Q: How does the starting design sit on its target, the glutamine amidotransferase type-2 domain of Saccharomyces cerevisiae asparagine synthetase 1?

Target: CGIFAAFRHEDVHRYKPKALQLSKRIRHRGPDWSGNAIKNSTIFVHERLAIVGVESGAQPITSSDGEYMLCVNGEIYNHIQLREECADYEFGTLSDCEPIIPMYLKHDIDAPKYLDGMFAWTLYDAKQDRIVAARDPIGITTLYMGRSSASPKTVYFASELKCLTDDCDTITAFPPGHVYDSKTD

Starting minibinder, 65 residues: MRPFGQLPSPETSRRILGIIYRRLREARARGASEEEIREIEALIRAAYRVLPEKIRQLREAEAAQ

This is the structural model for those sequences.
Amino acid sequence: CGIFAAFRHEDVHRYKPKALQLSKRIRHRGPDWSGNAIKNSTIFVHERLAIVGVESGAQPITSSDGEYMLCVNGEIYNHIQLREECADYEFGTLSDCEPIIPMYLKHDIDAPKYLDGMFAWTLYDAKQDRIVAARDPIGITTLYMGRSSASPKTVYFASELKCLTDDCDTITAFPPGHVYDSKTD
Amino acid sequence: MRPFGQLPSPETSRRILGIIYRRLREARARGASEEEIREIEALIRAAYRVLPEKIRQLREAEAAQ
């Protein structure tokens, strides 16, 4: 499974074919599913094996009002409890990771504190034109962050470094146990 | 970028450690590079930093009962 994200791209609709090409560099050993979503100037792409998550797992996961989109790799082991805590949120999937969206609504940047699992995720908040990304404290789920002098307003994220090397001239591994918030960048 | 400070539960930490050891075993079996082995070993060390702390917290909570 793999994440590719470009936040605030200057021409996201023209960029989409390249984003899809770059995300396919994430290795799979069989037929793949690729999901994508564009909102405002932000594109998310998610790659997985076609046989994984057929019933529960289309990503990006979007809120019913269309204002929040999430790409995530990992397992959120306390998802049942989180769903109970967010009873007034309209869930649309069975994914153990969907609760990340309502936990963000409830706790903002502190949401990762309440997630018991292994994870790397990006969440786009269209109401604020804001990206938030987080990685679990052990770092078992990979994530990289990149910037480009050719598209200086854009922030890139990907599960594998090779998705970023063509477009980004600055690439760092996303530190475990940290959260990124574009509002404070 | 900021740390969020919360660690996984002891159960989750043990589960993640088991997954990492399985990855190490599989990587060695297929002859993975020294670099890949070192990266997996670094994950084991990260998990052990988390696991002893969470076990201590659990024991202290049980003793307070």
């Amino acid at each position: 499974c793999g994440i590719f994200a470009a936040f605030r791209h200057e021409d996201v609709h023209r960029y989409k074919p390249k984003a899809l090409q770059l995300s396919k560099r994430i290795r799979h050993r069989g037929p793949d599913w690729s999901g994508n979503a564009i909102k405002n100037s932000t594109i998310f792409v998610h790659e997985r094996l076609a046989i994984v998550g057929v019933e529960s797992g289309a990503q990006p996961i979007t809120s019913s009002d269309g204002e929040y989109m999430l790409c995530v790799n990992g397992e959120i082991y306390n998802h049942i409890q989180l769903r109970e805590e967010c009873a007034d949120y309209e869930f649309g999937t069975l994914s153990d990771c969907e609760p990340i969206i309502p936990m963000y609504l409830k706790h903002d940047i502190d949401a990762p504190k309440y997630l018991d699992g292994m994870f790397a995720w990006t969440l786009y908040d269209a109401k604020q034109d804001r990206i938030v990304a987080a990685r679990d404290p052990i770092g078992i789920t990979t994530l990289y962050m990149g910037r480009s002098s050719a598209s200086p307003k854009t922030v890139y994220f990907a599960s594998e470094l090779k998705c970023l090397t063509d477009d980004c001239d600055t690439i760092t591994a996303f530190p475990p146990g940290h959260v990124y918030d574009s509002k404070t960048d | 970028m900021r740390p969020f400070g919360q660690l996984p539960s002891p159960e989750t930490s043990r589960r993640i450690l088991g997954i990492i050891y399985r990855r190490l075993r599989e990587a060695r079996a297929r002859g993975a590079s020294e670099e890949e082995i070192r990266e997996i070993e670094a994950l084991i060390r990260a998990a052990y930093r988390v696991l002893p702390e969470k076990i201590r917290q659990l024991r202290e909570a049980e003793a307070a009962q």

A: The structures and binding outcomes here all come from computational prediction, with nothing measured. The binder's opening loop runs along a target strand, making backbone hydrogen bonds to Gly177 and Val179. Binder Ser9 and Thr12 hydrogen-bond to target Asp116, and the binder's two helices cover a hydrophobic target patch of Met118, Ile138 and Ile140.

Q: In which direction do A46T, Y48H and L58D push binding?

A: Slightly upward, by prediction, and this variant becomes the current lead. All three lie in the second helix. Thr46 rests against target Ile138, which alanine only grazed, while positions 48 and 58 make no lasting target contact. The fuller packing may help, but no substitution is isolated.

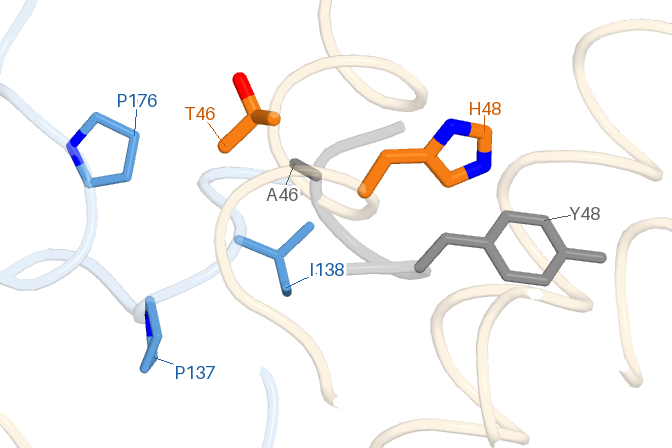
A46T and Y48H near target Pro137, Ile138 and Pro176, with old side chains gray, new ones orange and target residues blue. In every panel, a dashed line is a polar contact in that particular model; a bond that most other predictions lack is treated as absent in the text.

Q: Is F4W likely to make the binder stickier?

A: No, predicted binding is about unchanged, so Phe4 stays. This loop residue nestles among target Pro112, Lys113, Phe119, Pro137 and His178. Tryptophan keeps those neighbors and adds target Asp136, so the larger ring seems to fit without adding much.

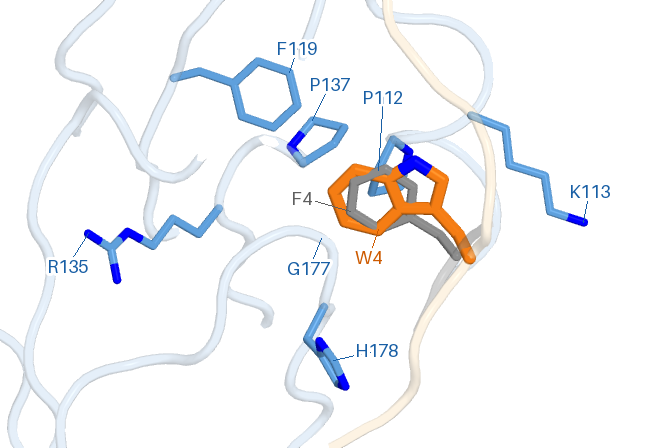
F4W among target Pro112, Lys113, Phe119, Pro137 and His178.

Q: Does P3S give better affinity than the current lead has?

A: No, modelled affinity is about equal, and Pro3 remains. Either loop residue lies against target His178, suggesting that proline's rigid ring is dispensable here.

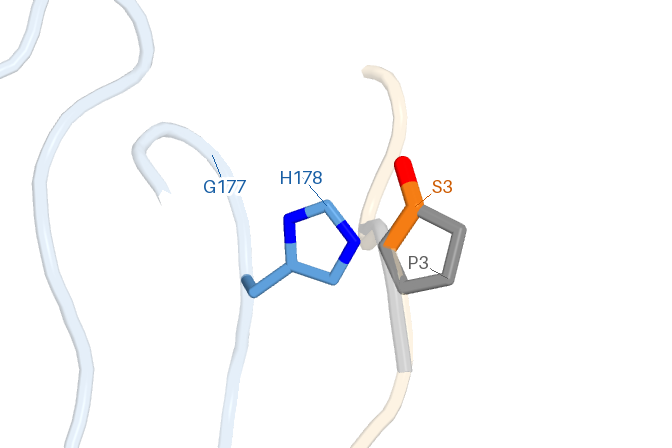
P3S beside target Gly177 and His178.

Q: I need a binder at least as good as the current lead. Does T12L with R15Y and R23L clear that bar?

A: No, it is predicted to fall far short and is dropped. In the lead's first helix, Thr12 hydrogen-bonds to target Asp116, Arg15 touches target Tyr77, and Arg23 meets target Ile140. Leucine lacks threonine's hydroxyl, a plausible cost, but the variant cannot be placed reliably on the target, leaving the cause open.

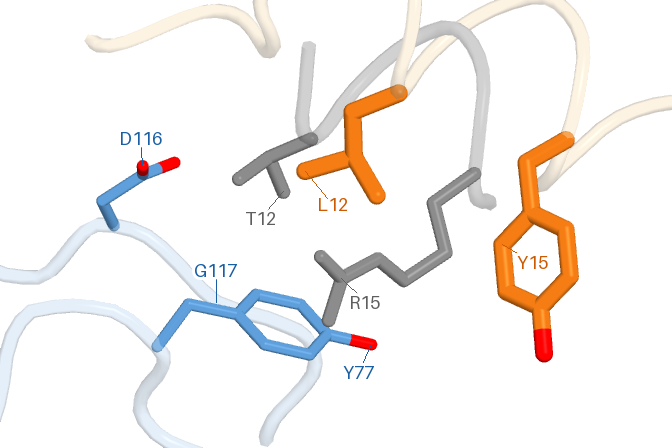
T12L and R15Y with target Tyr77, Asp116 and Gly117.

Q: If S9R and R15V were the only differences, would binding remain the same?

A: Yes, roughly the same in the prediction, so the lead stands. In the loop, Arg9 replaces serine's side-chain hydrogen bond to target Asp116 with a salt bridge, while Val15 hardly reaches target Tyr77. A gain and a loss may cancel, or both may be minor.

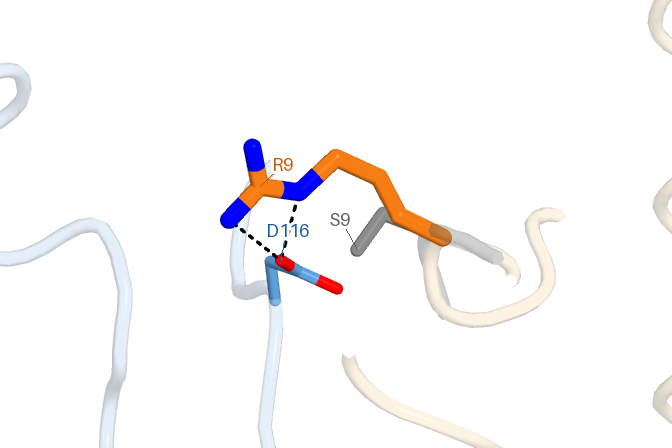
S9R beside target Asp116.

Q: Which way do Q6Y, L43Y and L51K move binding?

A: Steeply downward, as computed, so none is kept. Loop residue Tyr6 gains a hydrogen bond to target Asp116. In the second helix, Tyr43 adds contact with target Gly139, and Lys51 loses leucine's contact with target Ile138. Binder Ile16 and Ile19 also leave target Met118, so the added bulk and charge may together unsettle the hydrophobic face.

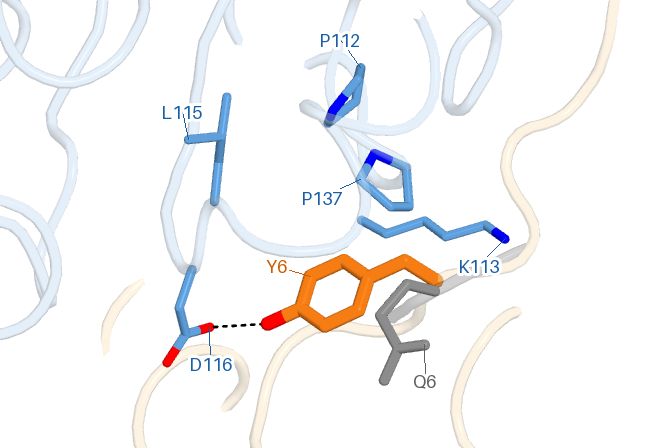
Q6Y near target Pro112, Lys113 and Asp116.

Q: Should F4V make the binder stickier?

A: No, expected binding is about level, and the lead keeps Phe4. Valine gives up target Phe119 and Pro137 but picks up Val179 and preserves the backbone bond to Gly177. An aromatic ring appears optional.

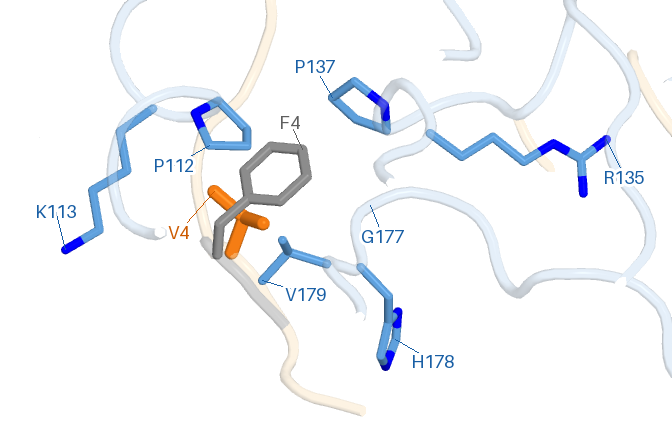
F4V among target Pro112, Lys113, Gly177, His178 and Val179.

Q: Does I19V improve on the current lead's affinity?

A: No, predicted affinity is poorer, so Ile19 stays. Valine still reaches target Met118 and Ile140 from the first helix, but binder Ile16 loses touch with target Ile140. Removing a single carbon may loosen the packing across this patch.

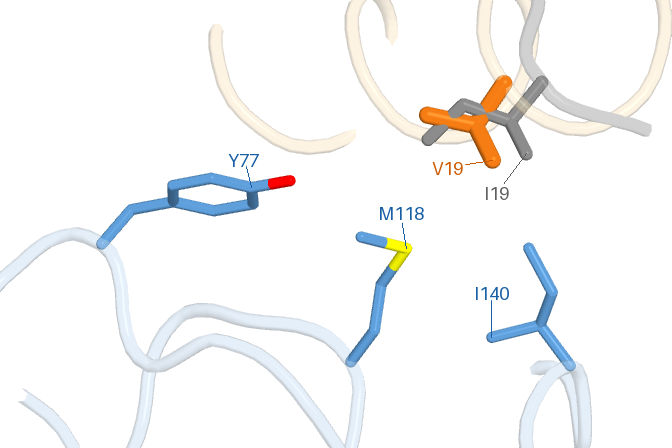
I19V near target Tyr77, Met118 and Ile140.

Q: Is a variant with M1P, T46V and D58V at least as good as the current lead?

A: Yes, it is predicted to match the lead, though it does not replace it. At the loop's tip, proline keeps methionine's contacts with target Phe174, Pro175, His178 and Tyr180. Val46, similar in shape to threonine, still meets target Ile138, and binder position 58 stays off the interface.

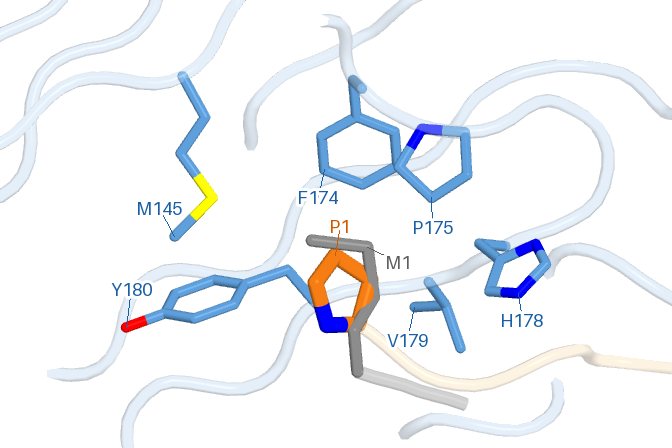
M1P beside target Phe174, Pro175, His178 and Tyr180.

Q: Would binding stay the same with R2K, F4R and T46V?

A: No, modelled binding decreases, and the set is discarded. Lys2 and Val46 preserve their predecessors' contacts. Arg4 leaves the site around target Pro112 and Pro137 for a salt bridge with target Asp110. Vacating that site is the likeliest cost, although this step does not isolate it.

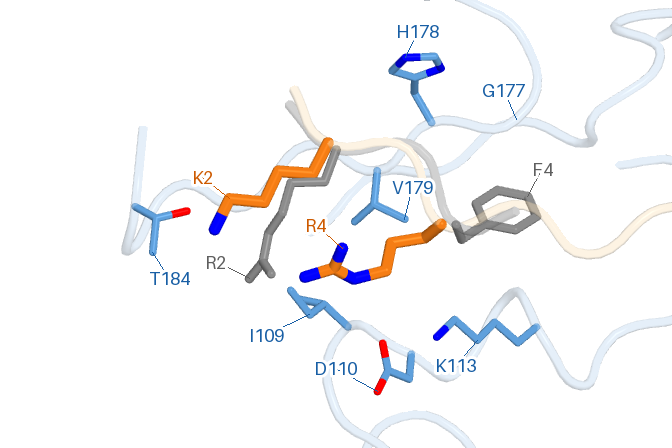
F4R and R2K near target Ile109, Asp110, Gly177 and Val179.

Q: Where do R2K, F4L and Q6N push binding?

A: Nowhere much, by prediction, so the lead is unchanged. Leu4 holds on to target Pro112, Lys113 and His178, Lys2 forms a salt bridge with target Asp110, and Asn6 hydrogen-bonds to the backbone of target Lys113. Lysine's tolerance here strengthens the suspicion against Arg4 in the previous step.

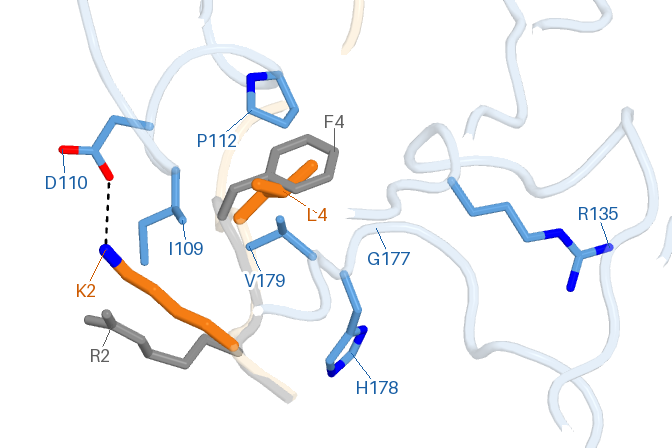
F4L and R2K near target Asp110, Pro112, His178 and Val179.

Q: Are P8N and S13T likely to make the binder stickier?

A: Yes, it is predicted to be stickier, and both enter the current lead. Loop residue Asn8 keeps proline's contact with target Pro137 and adds a hydrogen bond to the backbone of target Gly117. In the first helix, Thr13 brushes target Ile138, where serine had no lasting contact. Either substitution could be responsible.

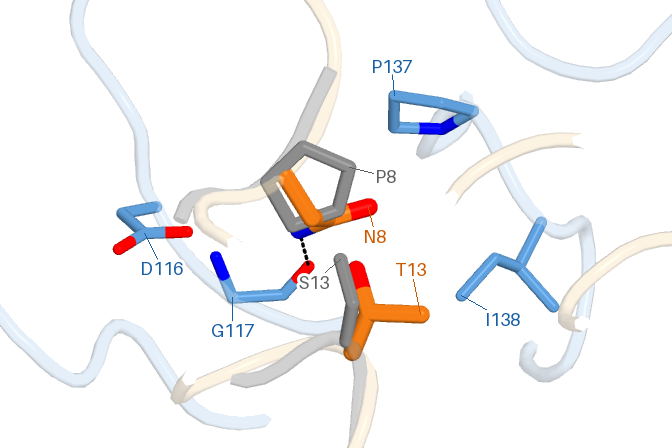
P8N and S13T with target Asp116, Gly117, Pro137 and Ile138.

Q: Does M1L bring better affinity?

A: No, computed affinity is about equal, and Met1 remains. Leucine occupies the same largely aromatic site, also reaching target Met145 and bonding through its backbone to target Asp185. These additions bring no evident benefit.

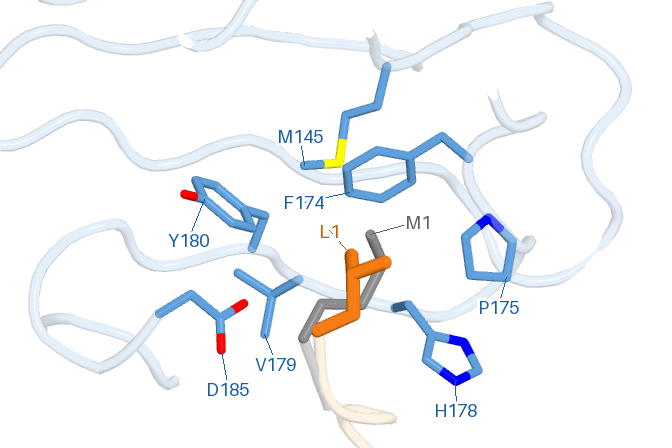
M1L among target Met145, Phe174, Tyr180 and Asp185.

Q: Does I16Q meet the bar set by the current lead?

A: No, its predicted binding falls far below, so Ile16 stays. From the first helix, isoleucine lies against target Ile138 and Ile140. Glutamine loses the former and hydrogen-bonds to the backbone of target Gly117, while binder Thr12, Arg15 and Ile19 each lose packing. A polar amide seems poorly suited to this greasy surface.

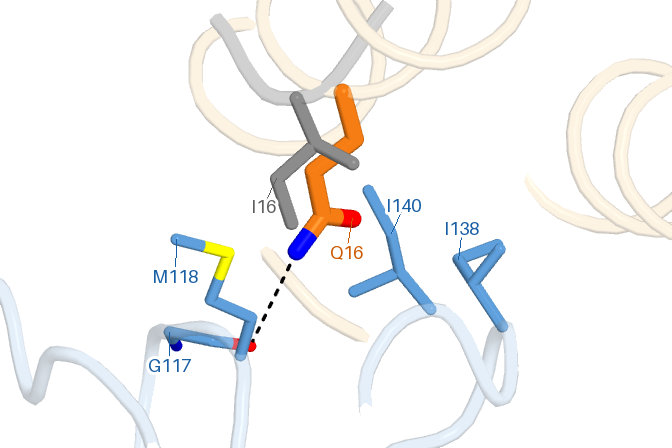
I16Q near target Gly117, Met118, Ile138 and Ile140.

Q: With only Q6R and I20L changed, would binding hold steady?

A: Yes, it is expected to stay about the same, and neither is carried forward. Arg6 in the loop still touches target Lys113, and Leu20 in the first helix still offers a hydrophobic side chain to target Ile140.

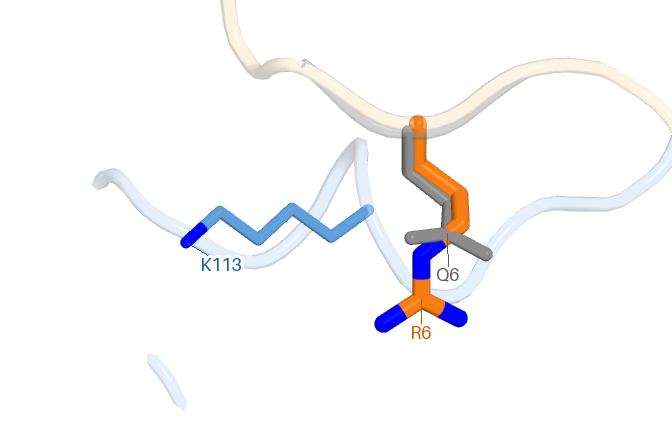
Q6R beside target Lys113.

Q: In which direction do R2T and T46L take binding?

A: Downward in the prediction, so the lead stands. Thr2 keeps the backbone bond to target Val179 but loses arginine's contact with target Ile109 and salt bridge to Asp110. Leu46 extends beyond target Ile138 to Pro176. The lost charge or the added bulk could explain the decline.

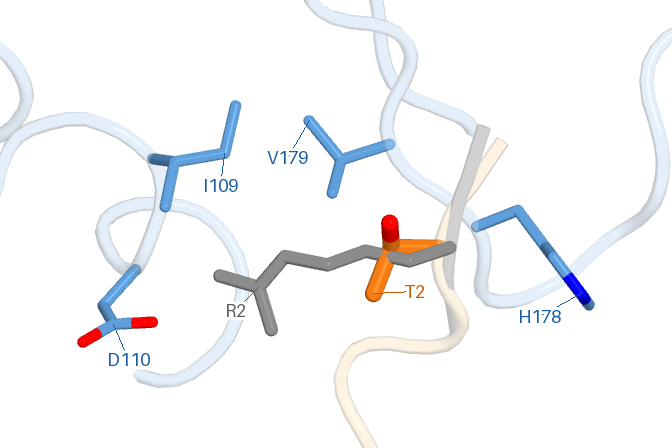
R2T near target Ile109, Asp110, His178 and Val179.

Q: Is P52A likely to make the binder stickier?

A: Yes, predicted binding is stronger, and Ala52 joins the current lead. Neither residue has a lasting target contact, so the contacts do not explain the gain. Proline lacks the backbone hydrogen that helices use for bonding, and alanine may steady the second helix.

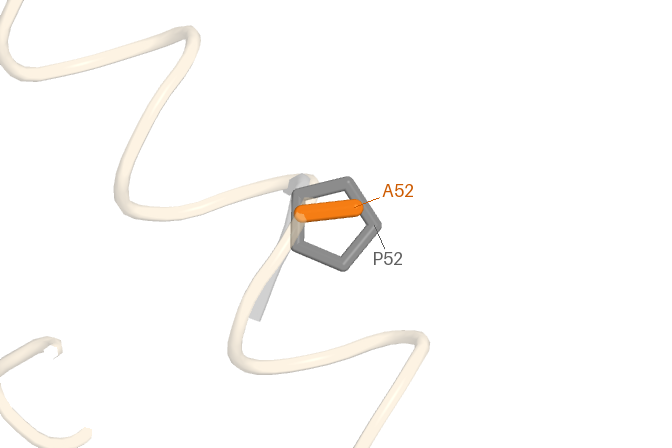
P52A, with no target residue close enough to be drawn.

Q: Do R2K and N8P give better affinity than the current lead has?

A: No, modelled affinity is about equal, so Arg2 and Asn8 remain. Lys2 keeps the backbone bond to target Val179. Pro8 still touches target Pro137 but gives up the bond to Gly117, which casts doubt on that bond as the source of the earlier gain.

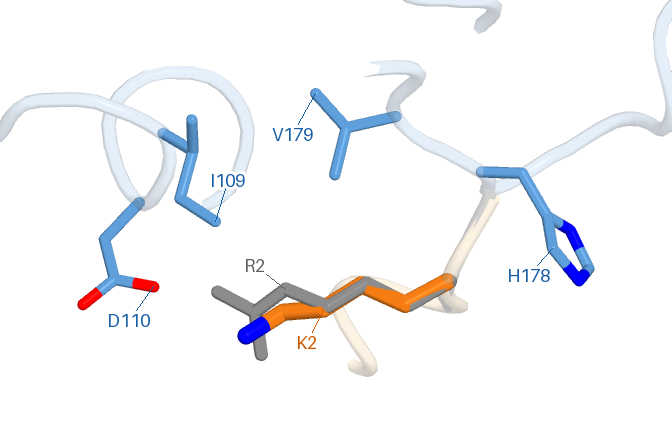
R2K near target Ile109, Asp110, His178 and Val179.

Q: Does Q6F with I16W at least match the current lead?

A: No, it is predicted to bind far more weakly and is set aside. Phe6 keeps glutamine's contact with target Lys113. Trp16 abandons target Ile138 and Ile140 for Glu75, while still touching Met118, and binder Thr12 loses its packing. The bulky ring probably displaces the first helix, though Phe6 may contribute.

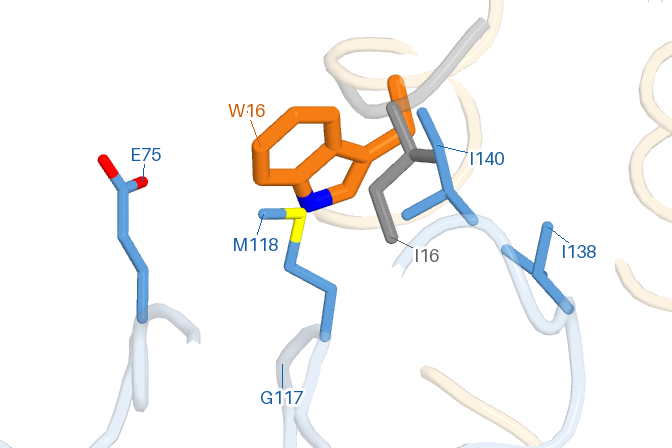
I16W among target Glu75, Gly117, Met118, Ile138 and Ile140.

Q: Which design comes out best overall?

A: The one carrying P8N, S13T, A46T, Y48H, P52A and L58D. It is predicted to bind far better than the start, with a confidently modelled interface.

Final sequence: MRPFGQLNSPETTRRILGIIYRRLREARARGASEEEIREIEALIRTAHRVLAEKIRQDREAEAAQ

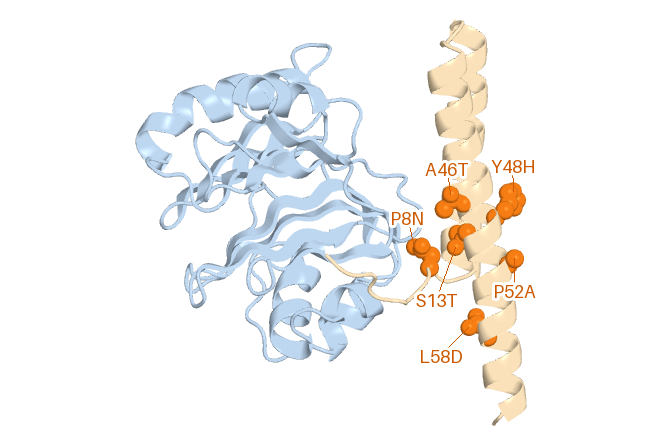
The whole final complex, with the target pale blue, the binder pale orange and side chains that differ from the start as orange spheres.

Q: What does this target want from a binder?

A: The predictions favor closely fitted aliphatic side chains over target Met118, Ile138 and Ile140. Binder Ile16 and Ile19 have the clearest support, with Ile20, Leu43, Thr46, Ala47 and Val50 around them. The favored designs also keep binder Thr12 bonded to target Asp116, and alanine is preferred to proline at binder position 52.

In the binder's loop, the predictions favor backbone pairing with target Gly177 and Val179, with nonpolar residues at positions 1 and 4, where size is flexible, and perhaps a long positive side chain at position 2. They argue against a polar residue at 16 or a shorter one at 19 and, less certainly because those substitutions come in groups, against a large ring at 16, a charge at 4 or losing the hydroxyl at 12.